Designing a minibinder against a Gordonia DUF222 domain-containing protein

Target sequence: MATRTTVRTEFLCDVYTCALEGGIGYWSTCTDYRWSSDPRATVEESSGDPHVITLDTIARGVNSIVNGAAMIPDVQRRRIAAAVRTHDAETIDATDADAIVQAALFGSLVYG

Starting binder: SNNILKRLLKRLLRAAKRAAKKAPEKHRKKLNEFIEELEKAKDTKEIKKIAQDLKKYVENNEEEFKKAEGAQEYRFFILVIDQLLDL

Co-folded model of the target and the binder:
């Protein structure tokens, strides 16, 4: 696996914080959250199923959206892919960050 | 470094905007005023003063923010403020 660039890491961090701090709270409860030098969160679905979210999680989500493996609406996929190409996290809103996390964890939009 | 401050300010602005959208109606104008002040701030001293005043405002109304639909956003918003104030 290739080492991430500084720009890529900052993009992933911005998506990670956008998801945890705003995007996924409607379907999950965050039980542990580290945002600094080693971003890592534990969230639980309402069923109690736990998931660990890291920058690798975010990377898997964006990659699966960009390569078409994740089952999400094409318009949203294209918008996210554009943001990834330019490393522009400002165009990733809370709904997009949520989709990235769900793509990583579930392969598709399960919630929302 | 300047990069750390810039990243924390960016996160604070995003967190504040999310909190304002889900805040009780009567607090949204004041939160938006704090957001505007942060966007105009020129240096670390000014940013920290605004962040401190914002924290105090939210803490003075803590029960309302904790019970609102955006309680999780409030919780993380305070965390980001505290990180910035610790710089």
């Amino acid at each position: 696996m290739a080492t991430r660039t500084t720009v890529r890491t900052e993009f992933l961090c911005d998506v990670y914080t956008c998801a945890l701090e705003g995007g996924i709270g409607y379907w999950s409860t965050c039980t542990d959250y580290r945002w600094s030098s080693d971003p890592r969160a534990t969230v639980e679905e309402s069923s109690g199923d736990p998931h660990v979210i890291t920058l690798d999680t975010i990377a898997r989500g964006v990659n699966s959206i960009v390569n078409g493996a994740a089952m999400i609406p094409d318009v949203q996929r294209r918008r996210i892919a554009a943001a990834v190409r330019t490393h522009d996290a400002e165009t990733i809103d809370a709904t997009d960050a949520d989709a990235i996390v769900q793509a990583a964890l579930f392969g598709s939009l399960v919630y929302g | 470094s300047n990069n750390i401050l810039k990243r924390l300010l960016k996160r604070l602005l995003r967190a504040a905007k999310r909190a304002a959208k889900k805040a009780p109606e009567k607090h949204r104008k004041k939160l938006n005023e704090f957001i505007e002040e942060l966007e105009k701030a020129k240096d670390t001293k000014e940013i920290k003063k605004i962040a401190q005043d914002l924290k105090k405002y939210v803490e003075n109304n803590e029960e309302e923010f904790k019970k609102a639909e955006g309680a999780q956003e409030y919780r993380f918003f305070i965390l980001v403020i505290d990180q910035l104030l610790d710089l």

All structures and binding outcomes here were predicted computationally, and none was measured in an experiment.

1. The edit Q83R, in binder helix 4, ranked lower than the starting design. It replaced a neutral amide with a longer, positively charged side chain. Neither version could be placed reliably on the target, so no contact explained the drop.

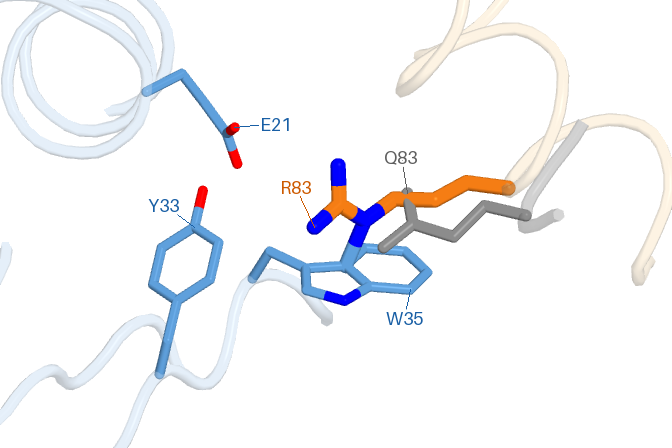
Q83R with target E21, Y33 and W35, showing the old side chain in gray, the new one in orange and target residues in blue. In every panel, a dashed line is a polar contact in that particular model; the text counts only contacts that most of the models share.

2. R18K, in helix 1, gave a poorer predicted binder than the start. Lysine kept the positive charge and much of arginine's length, and the binding mode remained unresolved.

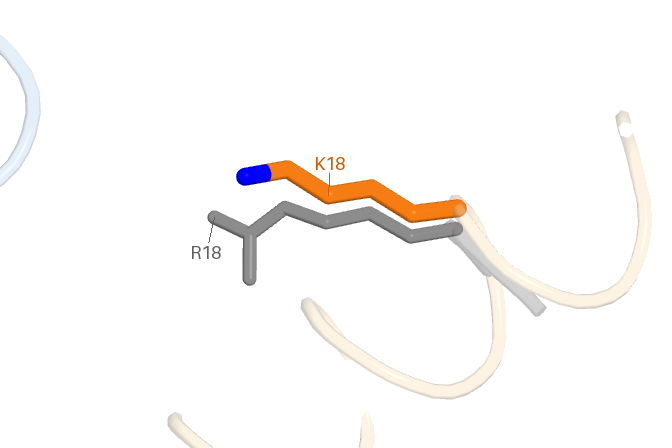
R18K, with the old binder laid onto the new pose and no target residue near enough to draw.

3. R11Q, also in helix 1, came out behind the start in the prediction. It removed a positive charge, but with no dependable pose the loss could not be traced to a target residue.

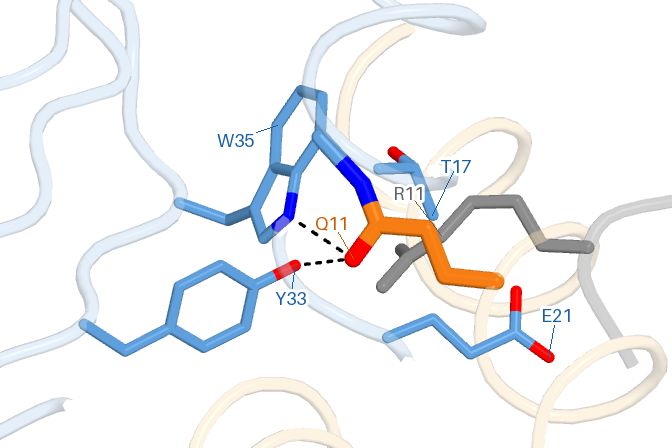
R11Q with target T17, E21, Y33 and W35.

4. A15Y was predicted to be deleterious. A small, helix-friendly alanine in helix 1 became a bulky aromatic residue, and the binder's placement stayed too uncertain to show why that hurt.

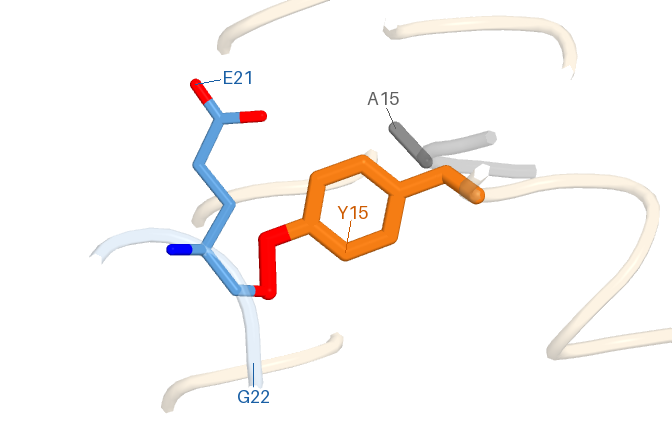
A15Y with target E21 and G22.

5. L79S, in helix 4, ranked lower, leaving the start as the current lead. Serine offers less nonpolar surface than leucine and favors helices less. Either might have mattered, but there was no trustworthy interface to inspect.

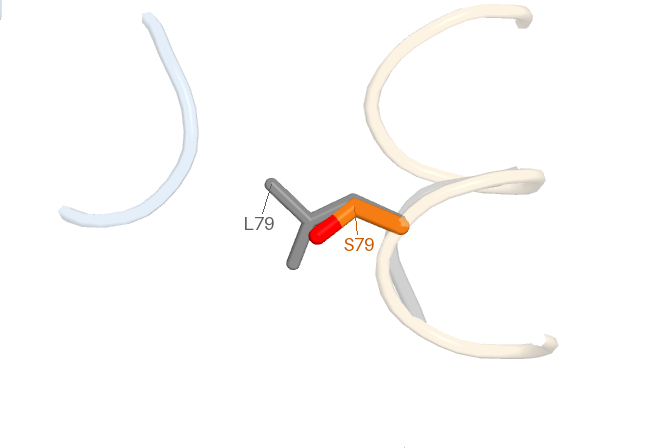
L79S, with the old binder laid onto the new pose and no target residue within drawing range.

6. R18N came out far ahead in the prediction and became the current lead. The binder now had a well-defined pose, in which N18 on helix 1 hydrogen-bonded to the backbone of target E21. Taken with step 2, this suggested that a short, neutral amide suited the position better than a long, positive side chain.

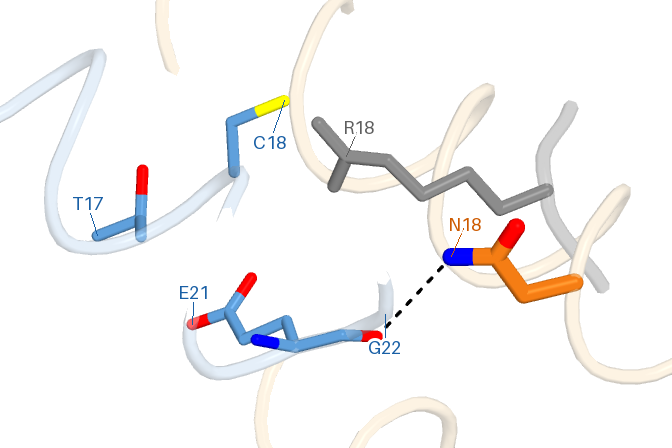
R18N with target T17, C18, E21 and G22.

7. R11M ranked far lower than the current lead. Binder R11 had rested against target T17 and formed a salt bridge with target E21, and with methionine the pose became uncertain. Methionine preserves a long, flexible chain but cannot pair with a carboxylate, so the charge was probably important.

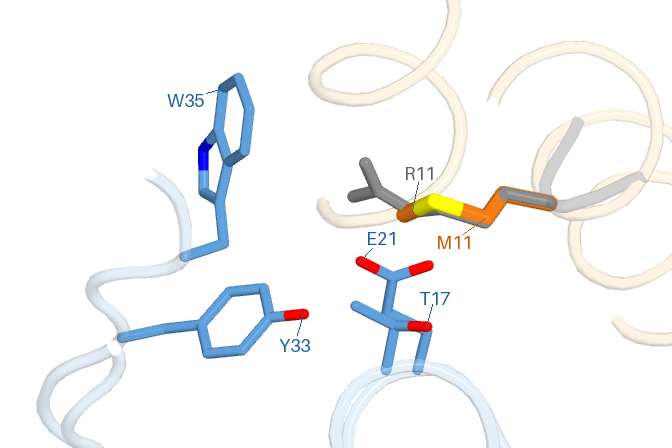
R11M laid onto the earlier design's pose, with target T17, E21, Y33 and W35.

8. R14Y, one turn further along helix 1, was predicted to be strongly deleterious. The arginine had hydrogen-bonded to target T17 and lain against target C18, whereas the variant had no reliable placement. A rigid ring presumably could not reproduce arginine's flexible reach to that target helix.

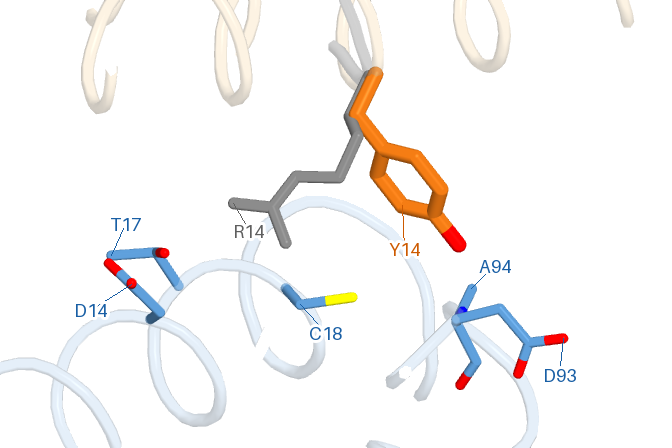
R14Y laid onto the earlier design's pose, with target D14, T17, C18, D93 and A94.

9. L79Y made a poorer predicted binder. Leucine had packed against target Y33 and W35, and tyrosine kept those contacts while adding a hydrogen bond to W35. The contacts therefore did not explain the decline, a reminder that an extra hydrogen bond need not improve a design.

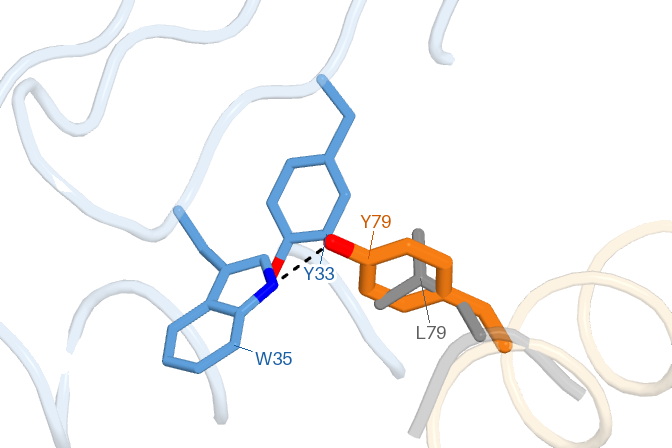
L79Y with target Y33 and W35.

10. With L79K, the design came out behind in the prediction. Lysine still touched target W35 but lost target Y33, and binder R7 lost its hydrogen bond to the backbone of target E10. A charged tip may have suited this aromatic patch less well than leucine's hydrocarbon branch.

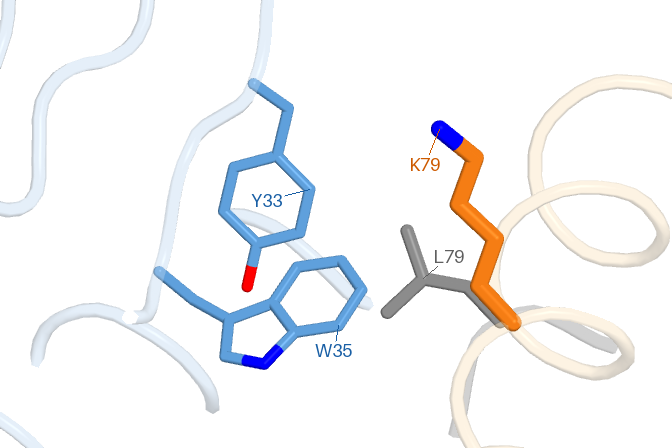
L79K with target Y33 and W35.

11. R7N, in helix 1, ranked higher and joined R18N in the current lead. R7 had packed against target E10, hydrogen-bonded to its backbone and formed a salt bridge with target D14, while N7 made no lasting contact. Elsewhere, binder R14 gained a hydrogen bond to the backbone of target D14, and binder E73 gained contact with target G22 and a hydrogen bond to the backbone of target G25. Releasing position 7 may have let the binder settle differently. Binder N18 also lost its bond to target E21, so that bond was apparently dispensable.

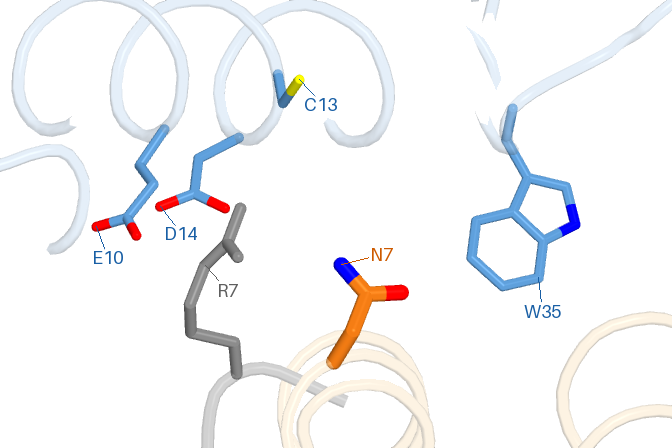
R7N with target E10, C13, D14 and W35.

12. Q83L produced a much poorer predicted binder. Glutamine had both packed against target W35 and hydrogen-bonded to it, and leucine kept only the packing. Along helix 4, binder E73 and R75 lost their hydrogen bonds to the backbones of target G25 and C30, respectively. The amide likely helped hold this helix in register.

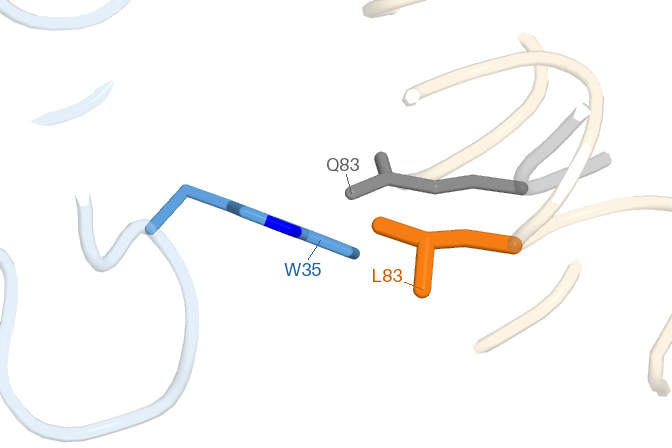
Q83L with target W35.

13. R14Y, this time in the design carrying N7, again ranked far lower. The arginine had been hydrogen-bonding to target T17 and the backbone of target D14 while packing against target T17 and C18. Tyrosine once more left the pose unresolved, supporting the reading of step 8.

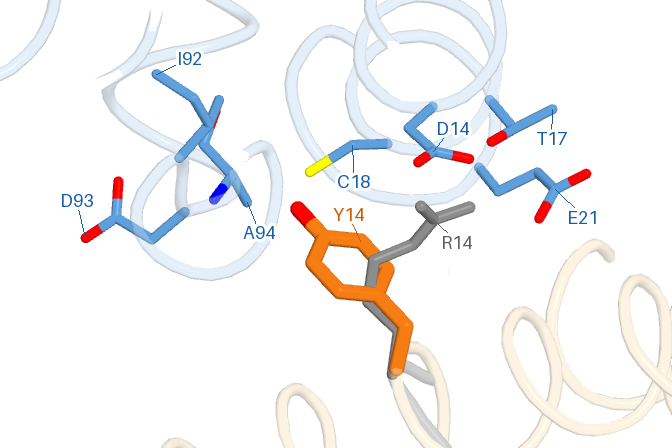
R14Y laid onto the earlier design's pose, with target residues including D14, T17, C18 and E21.

14. R11W fell far behind in the prediction. Binder R11 had lain across target T17 and W35 with its charge paired to target E21, and the variant found no convincing binding mode. As with methionine, nonpolar surface seemed a poor substitute for the salt bridge, and the ring's bulk may have added to the cost.

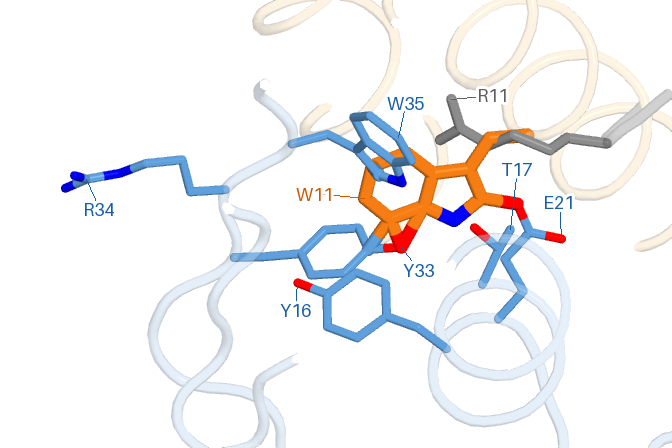
R11W laid onto the earlier design's pose, with target residues including T17, E21, Y33 and W35.

15. E73N and L79M, made together in helix 4, were predicted to be beneficial, and both entered the current lead. Binder E73 had contacted target G22 and G25 and hydrogen-bonded to the G25 backbone, whereas N73 both touched G22 and bonded to its backbone. Glycine leaves the main chain accessible, which may suit a short amide. At position 79, leucine had by now only grazed target Y33, and the flexible methionine packed against it. Neither edit was tried alone, so the credit could not be divided.

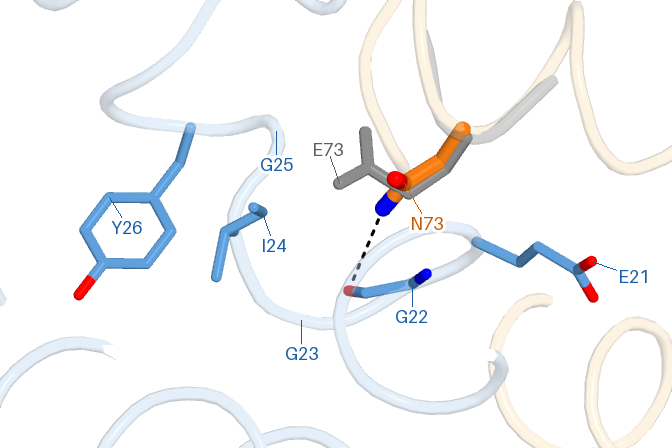
E73N with target E21, G22, G23, I24, G25 and Y26.

16. Q52K, in helix 3, was predicted to be roughly neutral and was not kept. Neither side chain made sustained contact with the target, which fit the lack of effect. Binder R14 picked up a salt bridge with target E21, without a clear benefit.

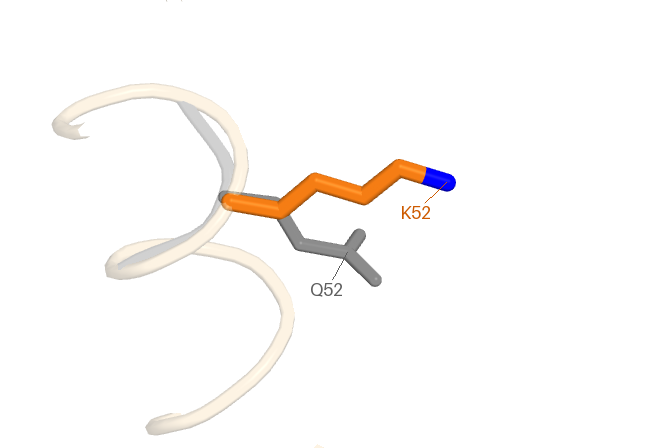
Q52K, with no target residue close enough to show.

17. R14L in helix 1 and M79R in helix 4 together ranked far lower. Binder R14 had hydrogen-bonded to target T17 and the D14 backbone and touched C18, while binder M79 had packed against target Y33. The variant could not be placed with confidence. Leucine's side chain cannot hydrogen-bond, and arginine brought a charge to a position where lysine had fared poorly, so either edit or both could have been responsible.

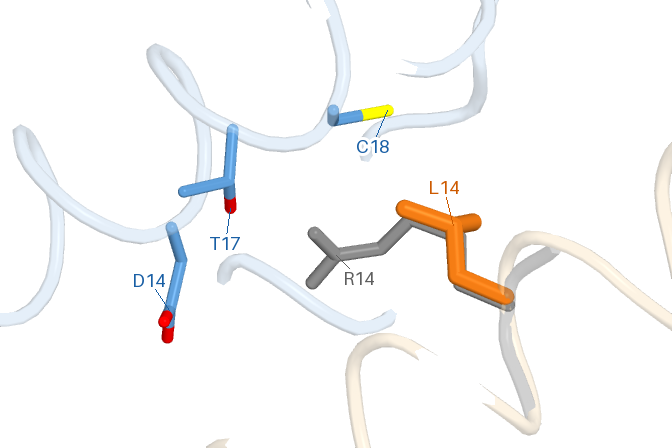
R14L laid onto the earlier design's pose, with target D14, T17 and C18.

The best design was the one from step 15, carrying R7N, R18N, E73N and L79M. It was a far better predicted binder than the start and had a confidently modelled interface.

Final sequence: SNNILKNLLKRLLRAAKNAAKKAPEKHRKKLNEFIEELEKAKDTKEIKKIAQDLKKYVENNEEEFKKAEGAQNYRFFIMVIDQLLDL

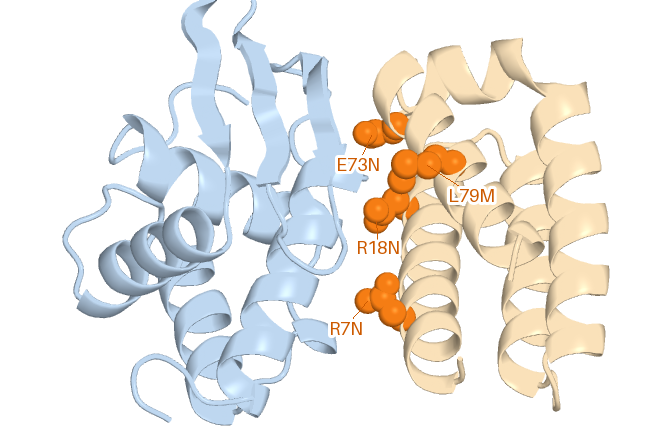
The final complex, with the target in pale blue, the binder in pale orange and the side chains changed by R7N, R18N, E73N and L79M as orange spheres.

Overall, the predictions favored an interface built from binder helices 1 and 4. On helix 1, they favored arginine at position 11, pairing with target E21 and lying on T17 and W35, and arginine at 14, reaching target D14, T17 and C18. Binder K10 added a salt bridge to target D14, and binder L8 packed against target W35, though neither position was varied. More positive charge was not always better, since asparagine outranked arginine at both 7 and 18.

On helix 4, the predictions favored glutamine at 83 for hydrogen bonding to target W35. They also favored, as a pair, asparagine at 73 against target G22 and methionine at 79 against target Y33. The remaining contacts were modelled but never probed: binder F76 packed among target L20, E21, C30 and Y33, binder Q72 bonded to the backbones of target S28 and C30, and binder R75 bonded to that of C30. The binder edits to avoid, by these predictions, were nonpolar or aromatic replacements for R11 and R14, leucine at 83, and tyrosine or a positive charge at 79.